The target is the bacterial small ribosomal subunit protein uS8.

Target sequence: MSLQDPIADMLTRIRNGGRAEMSQVMIRSSKSCQGVAEVLKDEGYIEDYDVIDDGKQGLIRIKLRYTLAGDPVITELQRVSKPGCRIYRGADELPEVLGGLGVSIISTSKGIMSDKNCRKDNVGGEVICTVS

Starting nanobody, numbered sequentially along the chain rather than by an antibody scheme: QVQLQESGGGLVQAGGSLRLSCAASGSIDSILYMGWYRQAPGKQRELVAAIGSGGSPTYANSVKGRFTISRDNAANTVYLQMNSLKPEDTAVYYCNVIAIDRDRGPNQYWGQGTQVTVSS

Predicted starting complex, target first:
């Protein structure tokens, strides 16, 4: 069953998996979901991800990350842009999440990037979500 | 447009307590983060504490264990309970909100600032 917002589904599965203390979650593979997973990995919010090429488009397997105390590293995961209400920001309009301790994930012409890399490259785009 | 109203600052002796509040009003679709930054003379503004829509607080290391942030979603209001205050906590405290305002955002909004002075 295809969802109208695969990113929102991905974020929900990550959030629910963390609350359930799962070691990993499975996401339907897409280029946008892979891009989000890459930013999450690069920013240290997930331990790792890989793509399981087993079937049609495959799955993204995300290894969730926990602190030494056993709490999920991701404490807030908030969808911003939705299919019916897309939200765009230029590089100079991106707010700094928690003074830089969190990130925004942005879909750009150069791919899916963190707000930090958007400022470095002076590129903007669709604001997908915020993470902290 | 979102407007922020801060209150609760003032002068207090070391070891004392203060409670800051900040109410957000205006056209608001959703508030992603509410929190407090502070700026001491000659220093850069720094995050003190913030709380997301899911209720997860983040604290600067220098205030952890002494300050408590909380949020009243019905009133769009954030509170900062500041206990065991030290002279080093002396600064102007700014309310900060990241919100989506009718097809616009996320935008960052700042309060006017409220002075907190902790005497030894």
């Amino acid at each position: 069953m295809s969802l109208q917002d695969p990113i929102a589904d991905m974020l929900t599965r990550i959030r629910n998996g963390g609350r359930a203390e799962m070691s990993q979650v499975m996401i339907r593979s897409s280029k946008s979901c892979q891009g989000v997973a890459e930013v999450l990995k690069d920013e240290g919010y997930i331990e790792d991800y890989d793509v399981i090429d087993d079937g049609k488009q495959g799955l993204i397997r995300i290894k969730l990350r926990y602190t030494l105390a056993g709490d999920p590293v991701i404490t807030e995961l908030q969808r911003v842009s939705k299919p019916g209400c897309r939200i765009y920001r230029g590089a100079d309009e991106l707010p700094e999440v928690l003074g830089g301790l969190g990130v925004s994930i942005i879909s750009t012409s150069k791919g899916i990037m963190s707000d930090k890399n958007c400022r470095k490259d002076n590129v903007g785009g669709e604001v997908i979500c915020t993470v902290s | 447009q979102v407007q922020l109203q801060e209150s609760g600052g003032g002068l207090v002796q070391a070891g004392g307590s203060l409670r800051l509040s900040c109410a957000a009003s205006g056209s608001i679709d959703s508030i992603l983060y509410m929190g407090w930054y502070r700026q001491a003379p000659g220093k850069q503004r720094e995050l003190v504490a913030a709380i997301g829509s899911g209720g997860s607080p983040t604290y600067a290391n220098s205030v952890k264990g002494r300050f408590t942030i909380s949020r009243d979603n019905a009133a769009n209001t954030v509170y900062l309970q500041m206990n065991s205050l030290k002279p080093e906590d002396t600064a102007v405290y700014y309310c900060n909100v990241i919100a989506i305002d009718r097809d616009r955002g996320p935008n960052q909004y700042w309060g006017q600032g409220t002075q907190v002075t902790v005497s030894s």

All structures and outcomes here come from computer prediction, not measurement, and real binding may differ.

The first design makes the mutation p.Ser53Thr in the nanobody's CDR2, where serine hydrogen-bonds to the target's Gln78. It scores below the starting design, which remains the current lead. The model no longer places the binder with confidence. Threonine keeps the hydroxyl but adds a methyl branch near the backbone, which may be awkward so close to the target's strand.

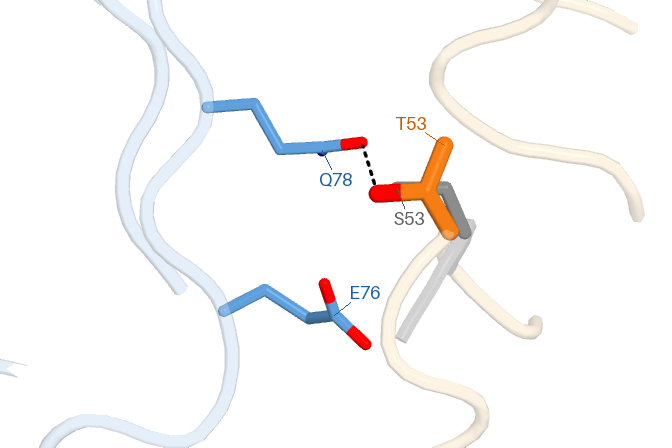
The p.Ser53Thr mutation near target Glu76 and Gln78, with the old side chain in gray, the new one in orange and target residues in blue. Here and below, any dashes link polar atoms that lie close in one sampled model; some don't hold up in repeat predictions, and the text doesn't count them.

With p.Ser53Gly, the same serine loses its side chain altogether. The modelled interface improves, and this design becomes the current lead. Gly53 hydrogen-bonds to Gln78 through its backbone, and the binder's Pro106 gains contact with target Arg89. Glycine probably lets the loop settle against the strand more easily.

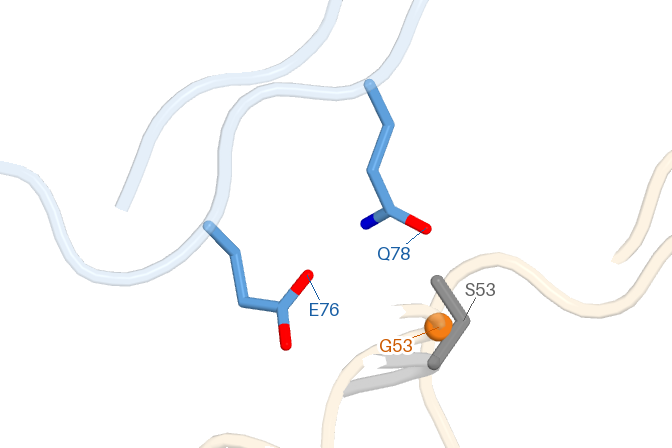
Binder mutation p.Ser53Gly beside target Glu76 and Gln78.

In CDR3, p.Asn107Gln lengthens a side chain that hydrogen-bonds to target Arg89. This design ranks far lower than the current lead, and its placement is uncertain. The amide group is the same, so the extra methylene may put it out of position or disturb the loop.

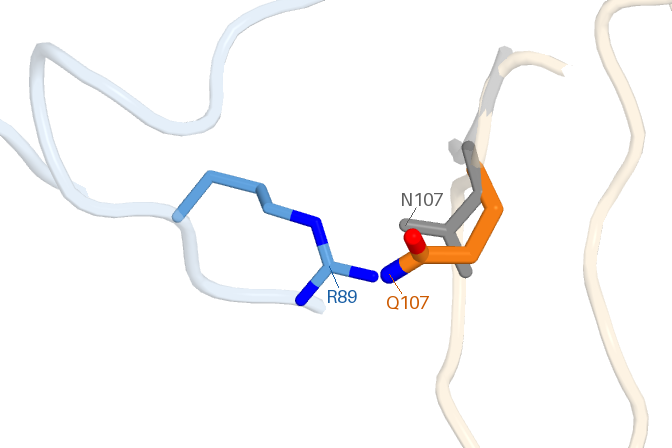
The p.Asn107Gln variant laid onto the earlier pose, with target Arg89.

The CDR1 mutation p.Tyr33Ala removes a ring that rests against the target's Glu76, Val97, Leu98 and Ser132 and hydrogen-bonds to Ser132. It underperforms badly in silico. No reliable binding mode emerges, probably because alanine can neither cover that partly hydrophobic patch nor reach the serine.

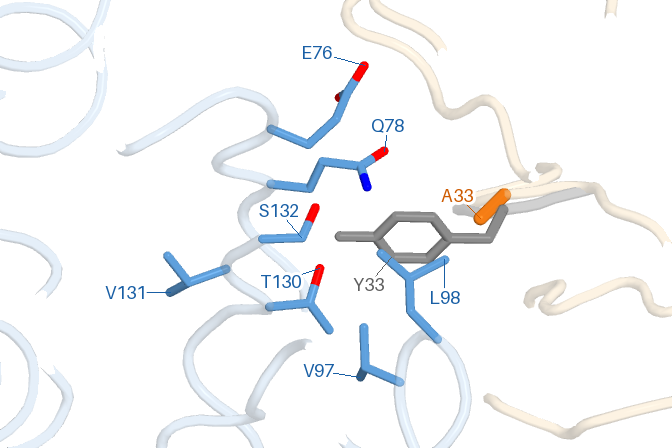
The p.Tyr33Ala variant laid onto the earlier pose, among target residues including Glu76, Val97, Leu98 and Ser132.

Next door, p.Leu32Met replaces a leucine that lies against target Gln78 and bonds to it through the backbone. The modelled interface deteriorates sharply. Methionine keeps both interactions and also reaches target Val80 and Thr130, but the binder's Tyr33 loses Glu76 and Gly53 loses its bond to Gln78. The longer chain seems to gain its contacts by unsettling its neighbours.

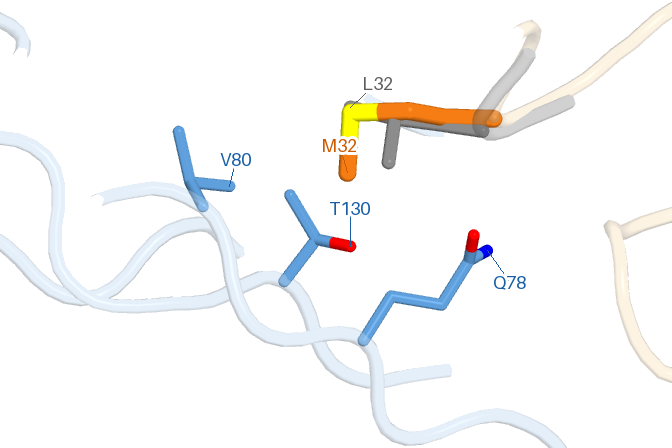
Binder mutation p.Leu32Met with target Gln78, Val80 and Thr130.

The mutation p.Gly105Gln adds a polar side chain in CDR3, where glycine only grazes the target's Ile87 and Arg89. It scores far below the current lead. The model cannot settle on a complex, perhaps because the loop needs a backbone shape that glycine adopts most easily.

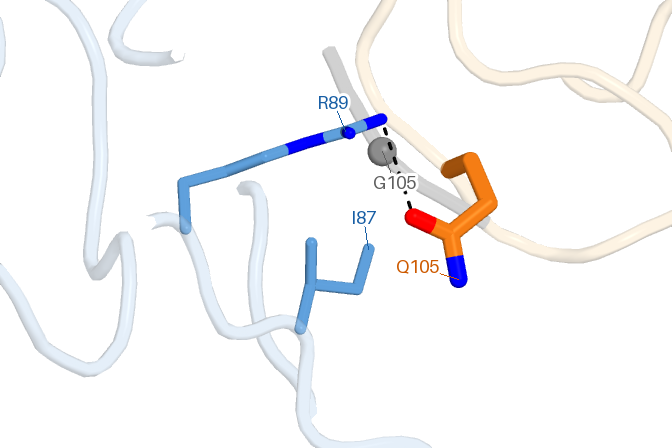
Binder mutation p.Gly105Gln near target Ile87 and Arg89.

At the same lightly touching glycine, p.Gly105Glu introduces a negative charge. This design also ranks far lower, with no dependable placement. Glutamate could in principle pair with target Arg89, but the neutral and charged side chains fare alike, suggesting that space or loop shape matters more here than charge.

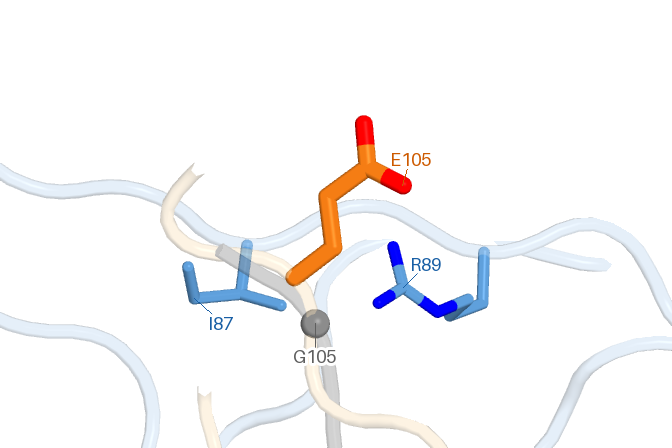
Binder mutation p.Gly105Glu near target Ile87 and Arg89.

Back in CDR2, p.Gly53Lys puts a long, positive side chain on the residue whose backbone bonds to target Gln78. The design falls far below the current lead, and the model is unsure where it sits. Although the target's acidic Glu76 is nearby, there is probably too little room for lysine.

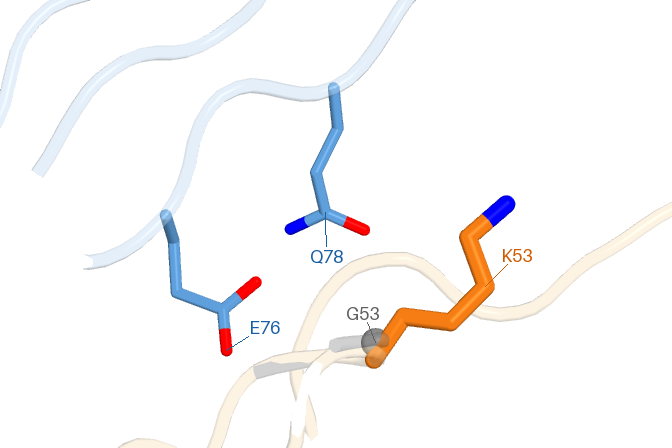
Binder mutation p.Gly53Lys beside target Glu76 and Gln78.

With p.Leu32Gly, CDR1 gives up the side chain that leans on target Gln78. The design underperforms by a wide margin in silico. The nanobody adopts a different pose, with Gly32 just brushing the target's Ile52, Asp53, Asp54 and Leu59. Taken with the methionine result, this suggests that leucine's particular size and shape help seat CDR1.

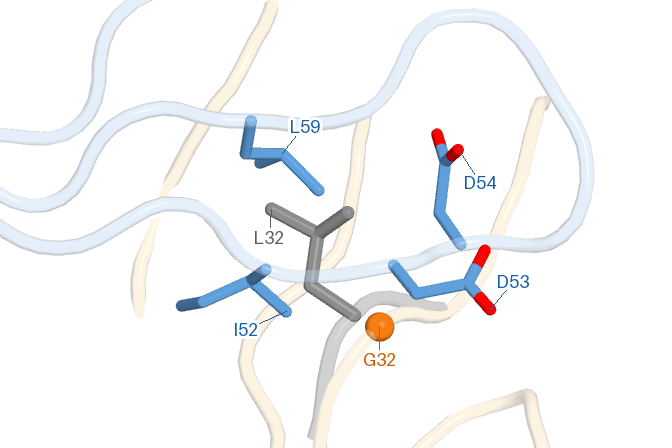
The p.Leu32Gly mutation, with the old binder laid onto the new pose near target Ile52, Asp53, Asp54 and Leu59.

The mutation p.Asp103Ala removes a charge from a CDR3 residue that has no lasting contact with the target. It ranks lower than the current lead. Alanine makes no steady contact either, while the binder's Ile100 loses target Ile87 and Pro106 loses target Pro95. Aspartate may help shape the loop, though the contacts alone do not establish why.

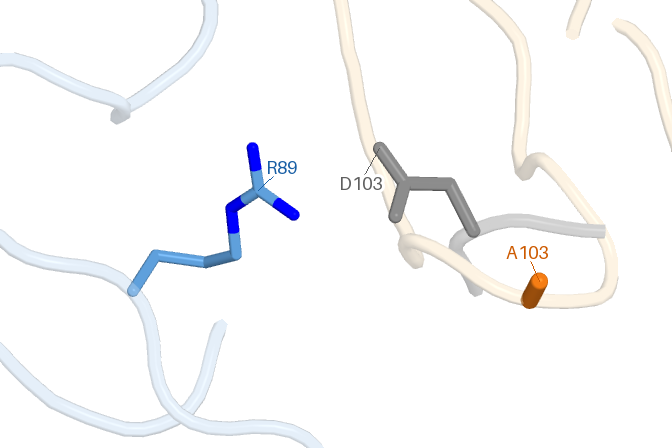
Binder mutation p.Asp103Ala, shown with target Arg89.

In CDR1, p.Ser30Arg swaps another residue without a steady target contact for a long, basic one. This design outperforms the current lead in silico and takes its place, carrying Gly53 forward. Arg30 hydrogen-bonds to the backbone of target Arg79, which its length probably lets it reach.

CDR3 changes too. Its Gln108 gains a bond to the backbone of target Glu96, while the Ile100 contact with Ile87, the Pro106 contact with Pro95 and the Asn107 bond to Arg89 all disappear. None of these lost contacts therefore seems essential in itself.

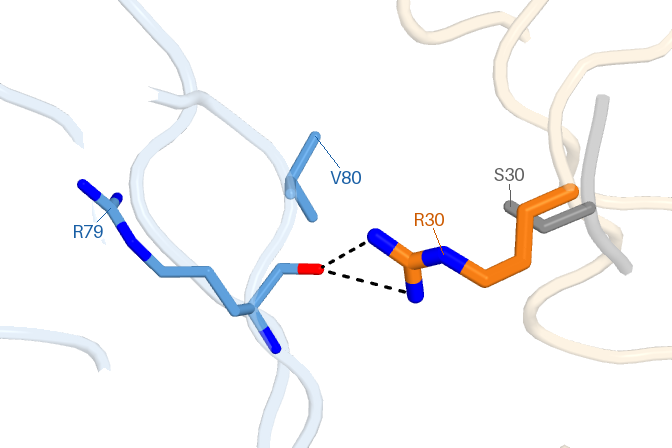
Binder mutation p.Ser30Arg with target Arg79 and Val80.

The mutation p.Gly53Ser restores the original serine in place of the glycine whose backbone bonds to target Gln78. The modelled interface deteriorates greatly, and the binder's position becomes uncertain. Serine did allow a defined complex in the starting design, so its cost may depend on the rest of the sequence. Still, glycine beats every alternative tried here.

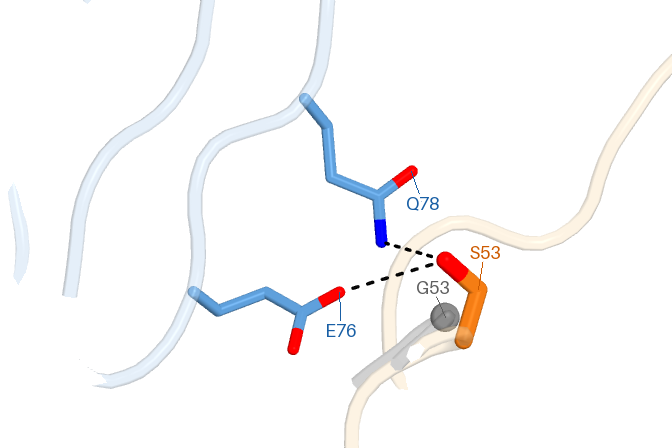
Binder mutation p.Gly53Ser beside target Glu76 and Gln78.

Further along CDR2, p.Pro57Thr replaces a proline that makes no consistent contact with the target. The design scores far below the current lead and yields no trustworthy pose. Contacts do not explain this, but proline's rigid ring may steady the preceding residues, which bond to the target's Thr75 and Glu76.

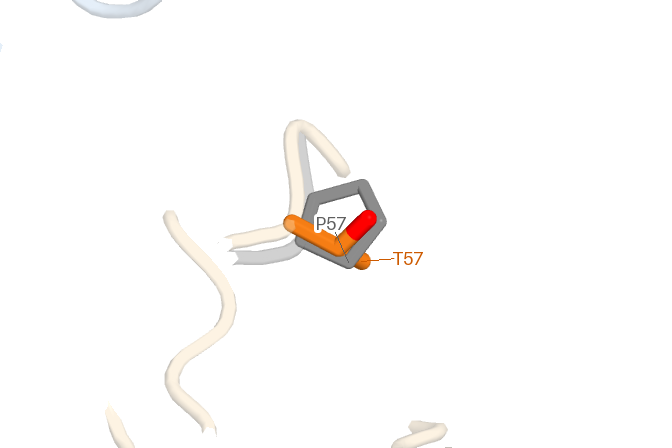
The p.Pro57Thr variant laid onto the earlier pose, with no target residue close enough to be drawn.

In CDR3, p.Pro106Phe replaces a proline that touches the target's Val80, Arg89 and Val127 and makes a backbone hydrogen bond to Arg89. This design ranks far higher and becomes the current lead, retaining Arg30 and Gly53. Phenylalanine keeps those interactions and also reaches the target's Pro95, Ser104 and Thr130. Its broad ring probably fills a largely hydrophobic hollow that proline only partly covers.

Elsewhere, the binder's Arg30 gains a bond to the backbone of target Val80, and Gly53 gains a backbone bond to Glu76. The improvement comes despite Arg30 approaching the target's like-charged Lys82, Thr58 losing Leu98, and Gln108 losing its bond to Glu96.

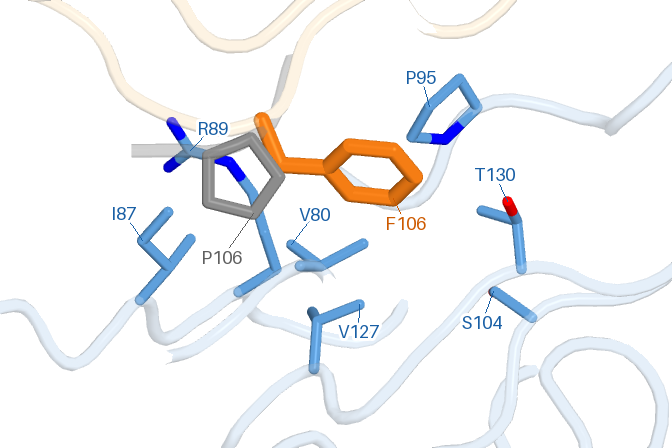
Binder mutation p.Pro106Phe among target residues including Val80, Arg89, Pro95, Ser104, Val127 and Thr130.

The CDR2 mutation p.Gly52Arg puts a large side chain where glycine only skims the target's Glu76 and Gln78. It underperforms the current lead heavily in silico. Arg52 meets target Thr75, Glu76 and Ser132 and hydrogen-bonds to Ser132, while the binder's Tyr33 gains a bond to Thr130 and Thr58 regains Leu98. However, Tyr33 leaves Glu76, Gly55 loses its backbone bond to Glu76, and Arg30 loses its bond to Val80. Arginine's bulk likely displaces interactions worth more than those it adds.

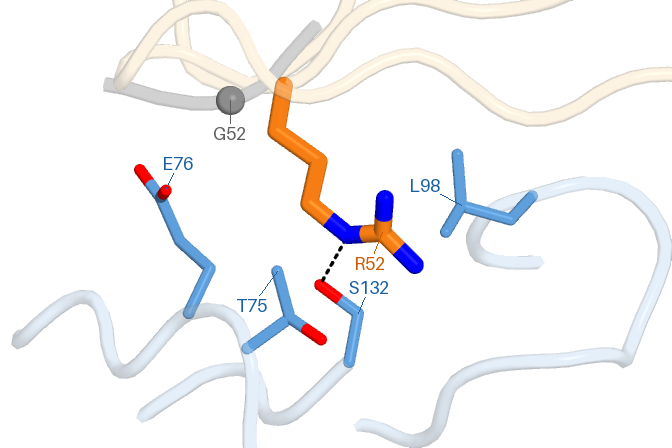
Binder mutation p.Gly52Arg with target Thr75, Glu76, Leu98 and Ser132.

With p.Gly52Ala, that same glycine near target Glu76 and Gln78 gains just a methyl group. The design scores about level with the current lead, which is kept. Ala52 rests against Glu76, and the binder's Tyr33 trades Glu76 for Thr130. Meanwhile Gly53 loses its bond to Glu76, and Ser56 no longer nestles against Thr75. A methyl apparently fits, with gains and losses roughly cancelling.

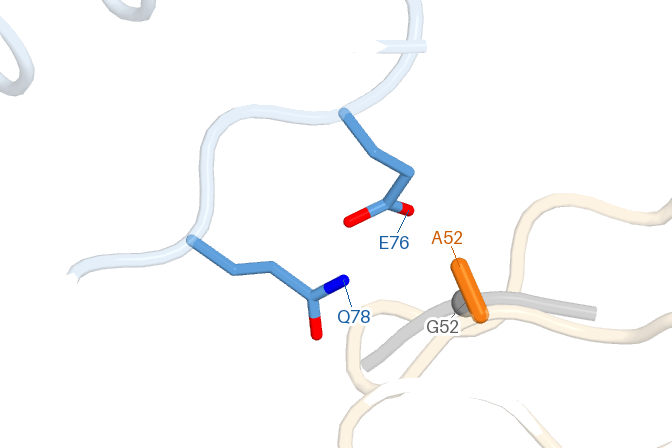
Binder mutation p.Gly52Ala beside target Glu76 and Gln78.

The best design overall is p.Ser30Arg + p.Ser53Gly + p.Pro106Phe. It ranks far higher than the starting nanobody, and its interface is predicted with confidence.

Final sequence: QVQLQESGGGLVQAGGSLRLSCAASGSIDRILYMGWYRQAPGKQRELVAAIGGGGSPTYANSVKGRFTISRDNAANTVYLQMNSLKPEDTAVYYCNVIAIDRDRGFNQYWGQGTQVTVSS

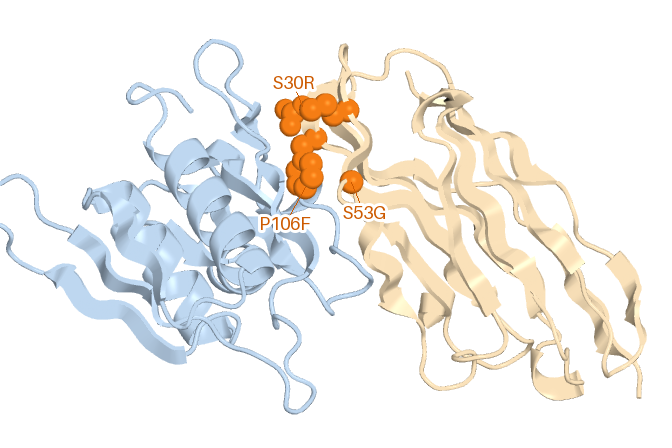
The whole final complex, with the target in pale blue, the binder in pale orange and the side chains that differ from the start as orange spheres.

Against uS8, the predictions favor a compact CDR2 whose backbone, from Gly53 to Ser56, hydrogen-bonds to the target strand carrying Glu76 and Gln78. Glycine is preferred at binder position 53, and glycine or alanine suits 52. In CDR1, they favor a long hydrogen-bond donor such as arginine at 30 to reach the backbone of target Arg79 and Val80, leucine at 32 against Gln78, and tyrosine at 33 to cover Val97 and Leu98 and bond to Ser132.

In CDR3, the largest predicted gain comes from an aromatic ring at 106, set among the target's Val80, Arg89, Pro95 and Val127. The binder's Ile100 adds hydrophobic contact with Val80 and Ile87, while framework Tyr37 and Leu47 meet target Gly99 and Leu98, though these positions were not varied.

The predictions argue against long side chains at binder positions 52, 53 and 105, against shrinking Leu32 or Tyr33, and against lengthening Leu32 or Asn107. They also favor keeping Pro57 and Asp103, which may support their loops without steadily touching the target. Added contacts appear most useful when they leave CDR2's backbone bonds to the target strand intact.